# Designing a nanobody against a bacterial decarboxylase

The nanobody covers a surface of this bacterial decarboxylase where an arginine-rich helix lies beside the exposed edge of a β-strand. The helix offers charged side chains, while the strand offers backbone hydrogen bonds and nonpolar groups.

Target sequence: MPYYVFKITQPNPMIKNLDMQQACEAYPEARELARSLRAQQEPGDKAIVKIVFAASLLEAEENLHETREKPILMEWEK

Starting nanobody: QVQLQESGGGLVQAGGSLRLSCAVSGSGFSSLNFDWYRQAPGKQRELVASLYSDGRTEYADSVKGRFTITRDNAKNTVYLQMNSLKPEDTAVYYCHADRLTPLPGGVEDDYWGQGTQVTVSS

Every structure and binding outcome here is a computed prediction, not a measurement. Residues are numbered sequentially along each chain, rather than by an antibody scheme, and all mutations are in the binder.

At the start, the binder's third complementarity-determining loop (CDR3) runs along the strand, pairing its backbone with target I51 and F53. Binder D35, E58, D98, E108 and D110 form salt bridges across target R31, R35, R38 and K50. Framework residues Y37, Q44 and R45 meet the end of the helix and the loop beyond it.

1. What does L103T do, at a CDR3 leucine that only grazes target F53? Predicted binding is essentially unchanged, and the starting sequence remains the working design. Threonine grazes F53 too, which suggests that this side chain contributes little. Elsewhere, binder W112 comes to rest on target R38.

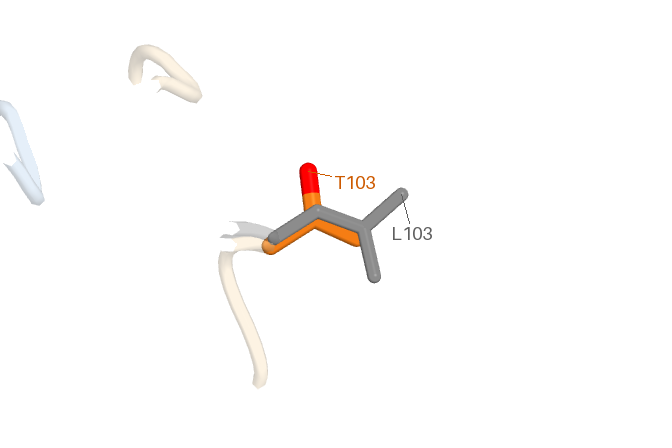
L103T is shown with no target residue near enough to draw; in the close-ups, old side chains are gray, new ones orange and target residues blue. Dashes in these pictures mark polar contacts in a single prediction; the discussion ignores those that don't recur across predictions.

2. In CDR3, D98 pairs with target R31 and hydrogen-bonds to Y27, P104 rests on target M1, and D110 pairs with target R38 and K50. How does a mutant with D98Q, P104M and D110E fare? Its predicted binding is reduced, and it is dropped. The model cannot place it reliably, so its contacts are unknown and no single mutation can be blamed.

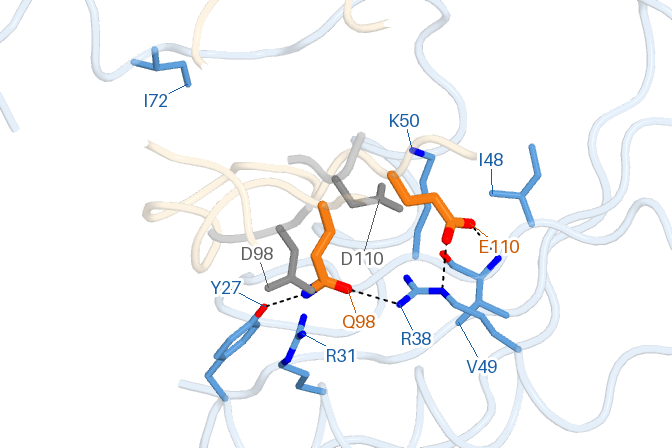
D98Q and D110E are shown with target residues including Y27, R31, R38 and K50.

3. What if the same aspartates, partners of target R31, R38 and K50, undergo D98E and D110S? This leaves predicted binding about the same, and neither is kept. The pose is uncertain, but the result hints that a charge at position 110 is dispensable, at least alongside E98.

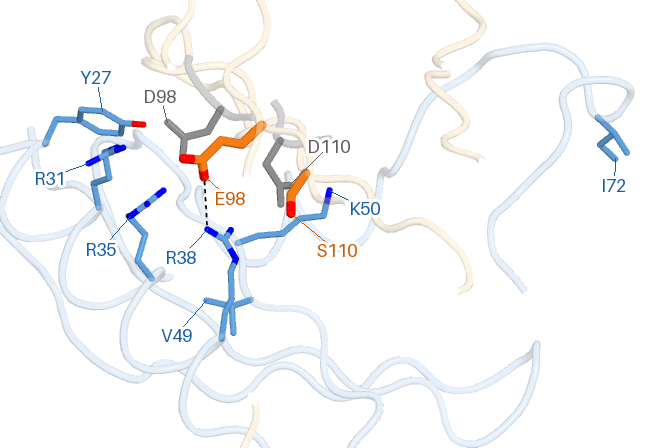
D98E and D110S appear among target residues including R31, R35, R38 and K50.

4. Binder L100 lies against target Y27, and V107 sits among target K50, V52, N63 and L64. What follows from enlarging both CDR3 residues with L100F and V107I? Predicted binding is improved, and both enter the working design. F100 reaches target Y3 as well as Y27, I107 retains K50, V52 and L64, and binder L47 now meets target R35. Fuller nonpolar packing probably helps, although the two mutations' shares cannot be separated.

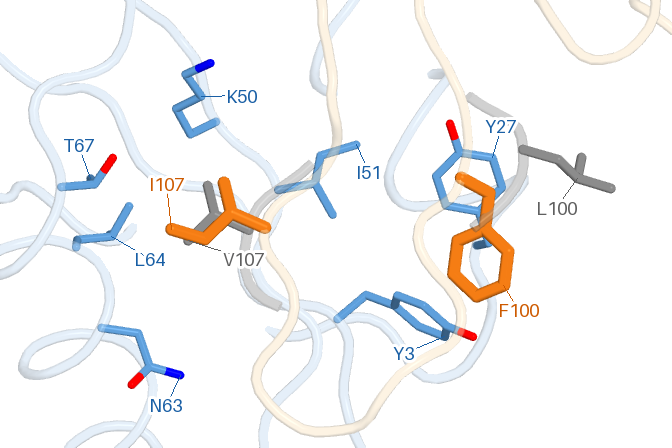
L100F and V107I are shown with target residues including Y3, Y27, K50 and L64.

5. Does F34I matter, given that this CDR1 phenylalanine only brushes target R31? With predicted binding practically unchanged, F34 stays. Isoleucine makes no lasting contact with the target, and there was apparently little to lose.

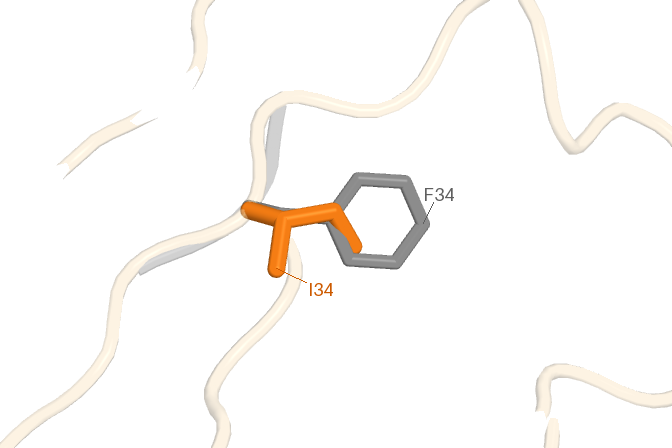
F34I is shown with no target residue within drawing range.

6. The backbone of CDR3 residue G105 hydrogen-bonds to target F53 and N63. What happens when G105T adds a side chain? Predicted binding is much the same, and glycine is retained. Threonine keeps the N63 bond but loses the one to F53, while binder L47 and D98 also shed contacts. The contacts do not explain why these losses cost so little.

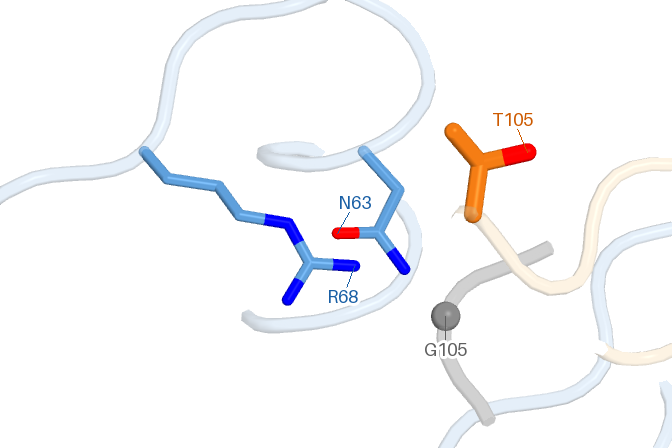
G105T is shown with target N63 and R68, with the old binder laid onto the new pose.

7. Binder F100 lies against target Y3 and Y27, while nearby P102 skims target F53. What is the effect of F100H with P102V? The pair leaves predicted binding roughly unchanged and is not adopted. H100 hardly reaches Y27, but V102 settles against Y27 and F53, and the backbone of binder R99 replaces D98 in bonding to Y27. Packing gained at one position may offset packing lost at the other.

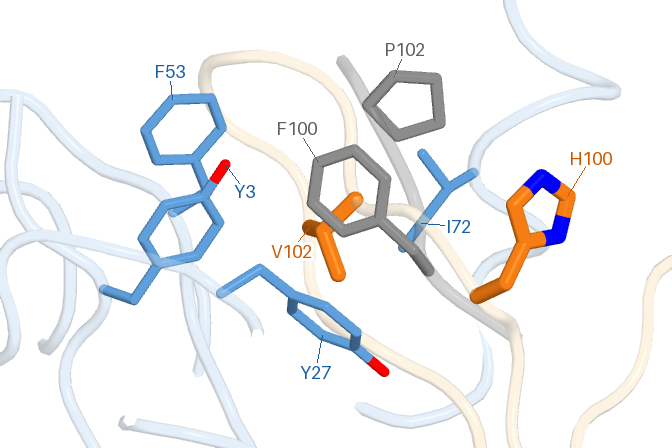
F100H and P102V are shown with target Y3, Y27, F53 and I72, with the old binder laid onto the new pose.

8. In CDR2, Y52 hydrogen-bonds to target R35. How does Y52L, which removes the ring and its hydroxyl, compare? Predicted binding is nearly unchanged, so the working design stands. Leucine only grazes target R31, suggesting that the tyrosine's bond brings little net benefit.

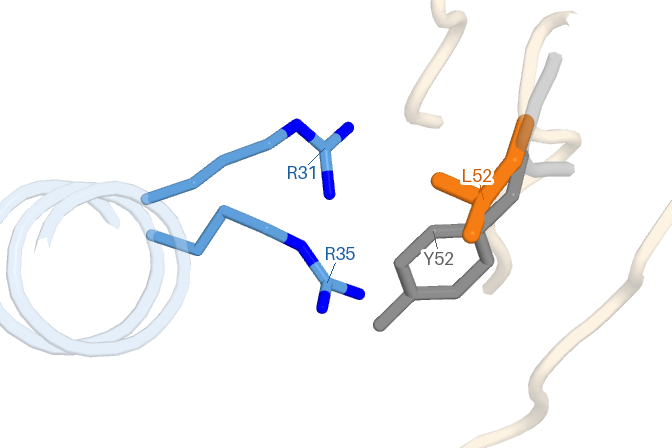
Y52L is shown beside target R31 and R35.

9. What about Y52W with P102V, replacing that same partner of target R35 and the proline near target F53? Predicted binding is again about the same, and neither is carried forward. Tryptophan lies against target P28 and R31, perhaps trading a hydrogen bond for packing of similar worth. V102, now with F100 present, only skims F53.

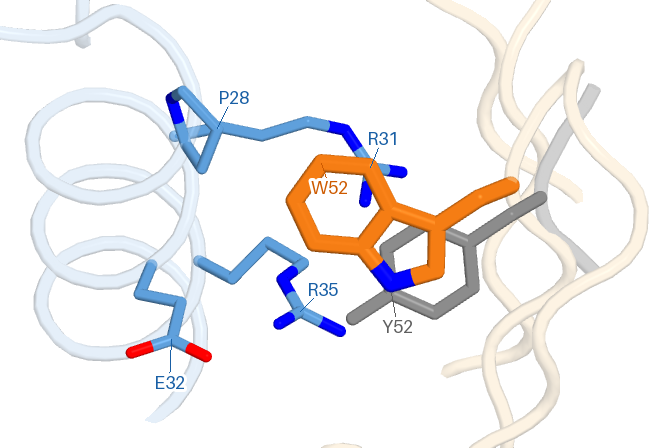
Y52W is shown with target P28, R31, E32 and R35.

10. Binder Y52 bonds to target R35, and D110 pairs with target R38 and K50. What do Y52K and D110K do together? Predicted binding is greatly reduced, and the mutant is discarded. No dependable pose emerges, but repulsion between the added lysines and this positively charged surface is a likely cause.

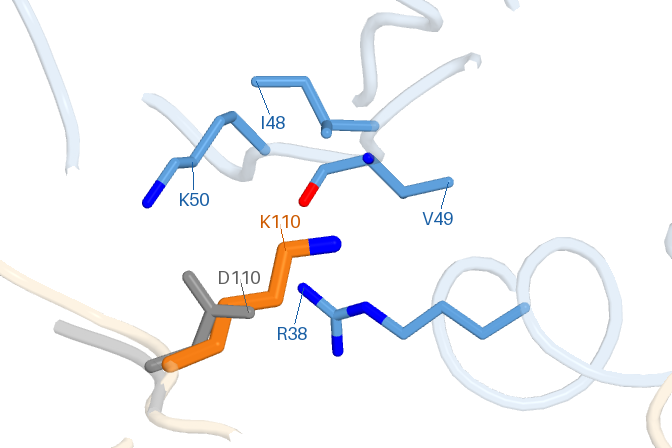
D110K is shown with target R38, I48, V49 and K50, with the mutant laid onto the earlier design's pose.

11. Binder S50 in CDR2 hydrogen-bonds to target R35, R99 brushes target Y27, and F100 contacts target Y3 and Y27. Where do S50E, R99Y and F100Q lead? They lead to reduced predicted binding and are set aside. The new contacts cannot be modelled with confidence. Lost aromatic packing or crowding at position 50 might contribute, but neither is tested alone.

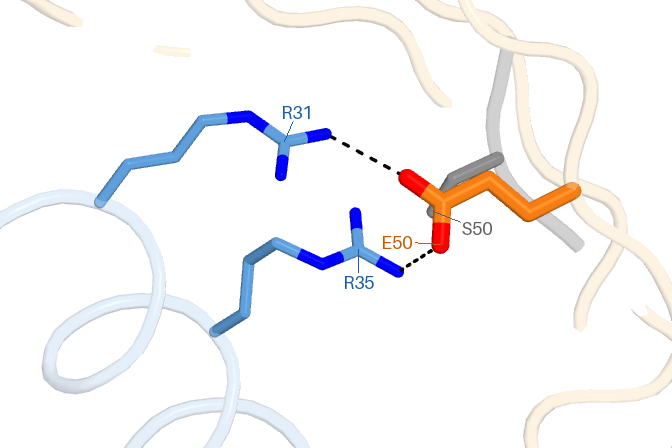
S50E is shown near target R31 and R35.

12. Binder E58 pairs with target R35, T101 has no stable contact, and E108 pairs with target R38 while bonding to and lying against Y27 and I51. What comes of E58V, T101W and E108L? Overall, predicted binding is little changed, and none is kept. V58 and W101 make no lasting contact, and both salt bridges disappear, as do some contacts of binder D98. L108 preserves the packing and the backbone bond to I51, which may matter more here than charge.

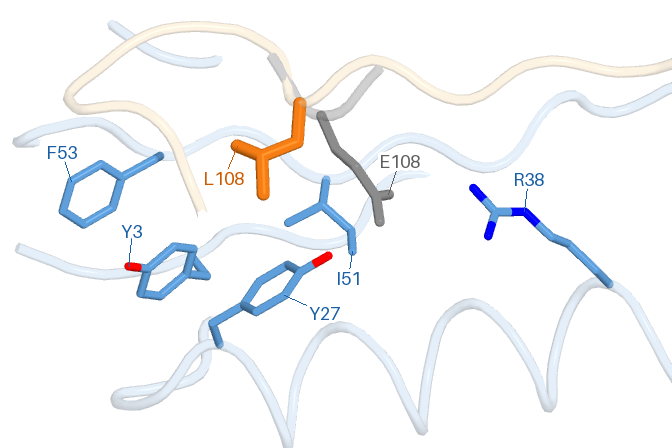
E108L is shown with target Y3, Y27, R38, I51 and F53.

13. L32 in CDR1 has no stable contact with the target. What does L32Y bring? Predicted binding is improved, and Y32 joins the working design. Tyrosine has no stable contact either, so the contacts leave the gain unexplained. An indirect effect on loop shape is possible.

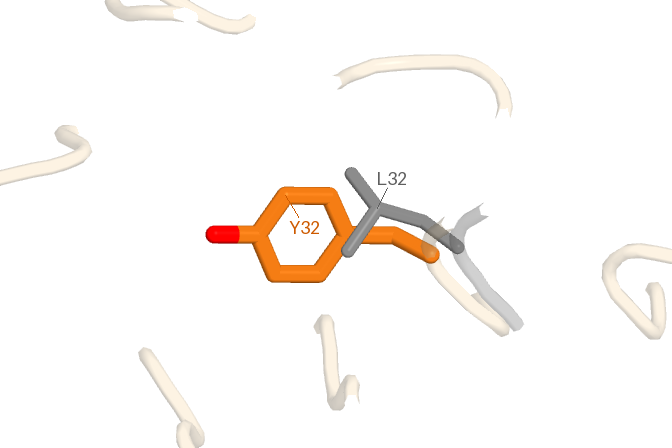
L32Y is shown with no target residue close enough to include.

14. Binder Y52 bonds to target R35, while P102 and L103 lightly touch target F53. How do the smaller residues of Y52S, P102G and L103T perform? Together they give improved predicted binding, and all are carried forward. S52 has no steady partner, G102 and T103 still skim F53, and binder E108 gains packing against target Y27. CDR3 may settle more comfortably, though no one mutation can be credited, and L103T alone makes little difference in the first mutant.

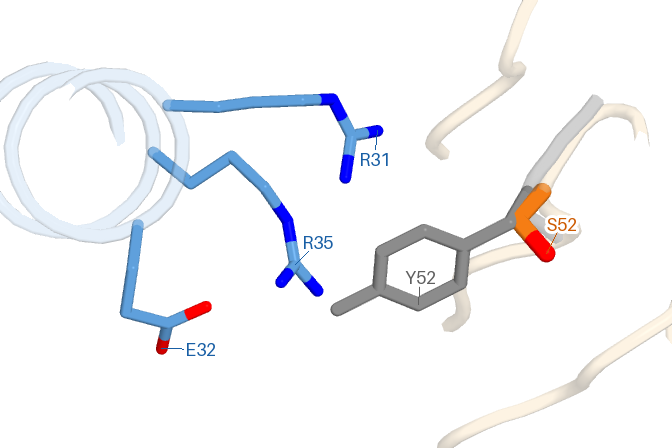
Y52S is shown with target R31, E32 and R35.

15. Binder F100 now lies against target Y3, Y27 and F53, and D110 still pairs with target R38 and K50. What results from F100K with D110Y? Predicted binding is sharply reduced, so both are rejected. The pose is too uncertain to read. Plausibly, lysine suits the aromatic patch poorly, while a bulky, neutral tyrosine fits badly between the basic residues.

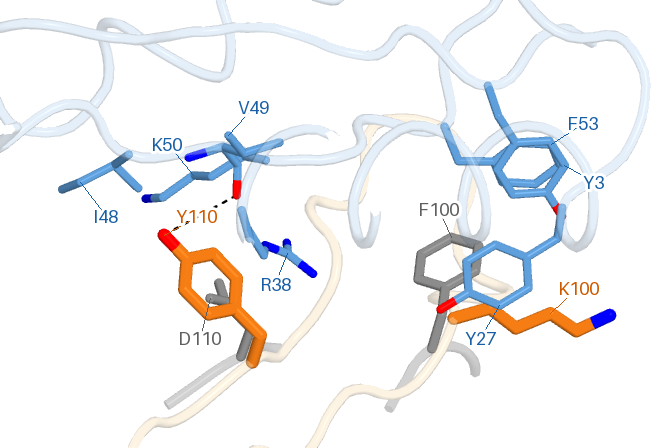
F100K and D110Y appear with target residues including Y3, Y27, R38, K50 and F53.

16. Binder D98 rests against target R31 and forms a salt bridge with it. What happens with D98T alone? Predicted binding is improved, and the mutation is kept. Threonine only brushes target R31 and R38, while binder L47 regains its packing on target R35. A small neutral residue may be cheaper to bury here than a carboxylate, even one with a partner.

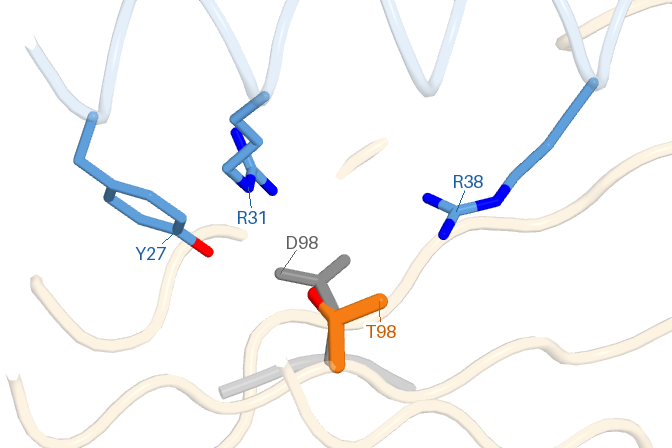
D98T is shown with target Y27, R31 and R38.

The best design overall carries L32Y, Y52S, D98T, L100F, P102G, L103T and V107I. Its predicted binding is greatly improved over the start, and its interface is modelled with moderate confidence.

Final nanobody: QVQLQESGGGLVQAGGSLRLSCAVSGSGFSSYNFDWYRQAPGKQRELVASLSSDGRTEYADSVKGRFTITRDNAKNTVYLQMNSLKPEDTAVYYCHATRFTGTPGGIEDDYWGQGTQVTVSS

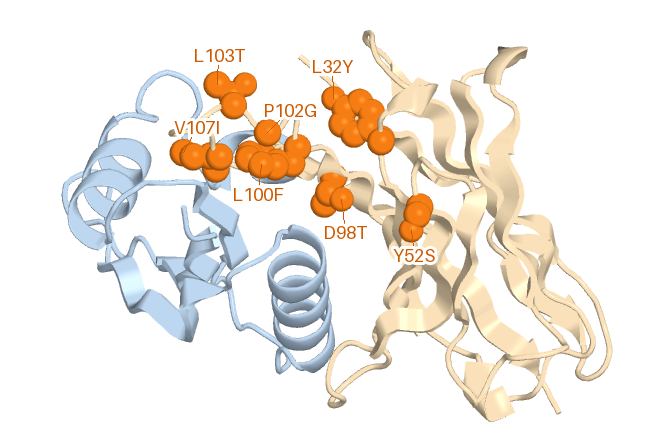
The whole final complex is shown with the target pale blue, the binder pale orange and side chains that differ from the start as orange spheres.

What does this target want from a binder? The predictions favor a CDR3 whose backbone, at positions 105, 106 and 108, pairs with the strand at target F53 and I51. Nonpolar side chains flank this pairing: phenylalanine at binder position 100 against target Y3, Y27 and F53, and isoleucine at 107 against target K50, V52 and L64. Position 108 appears to need a side chain that covers target Y27 and I51, as both glutamate and leucine do.

On the basic surface, the favored design sets binder D35, S50 and E58 around target R35, E108 by target R38 and D110 by target K50. Framework Y37, Q44, R45, L47 and W112 add packing and hydrogen bonds. Not every salt bridge pays, since threonine is preferred to aspartate at 98. The predictions also favor tyrosine at 32 and, as a group, small residues at 52, 102 and 103.

The combinations they disfavor most bring lysine toward this positive surface while replacing D110 with a basic or bulky residue. Trading the ring at 100 for a flexible polar side chain also looks best avoided, though that evidence comes only from combined mutations.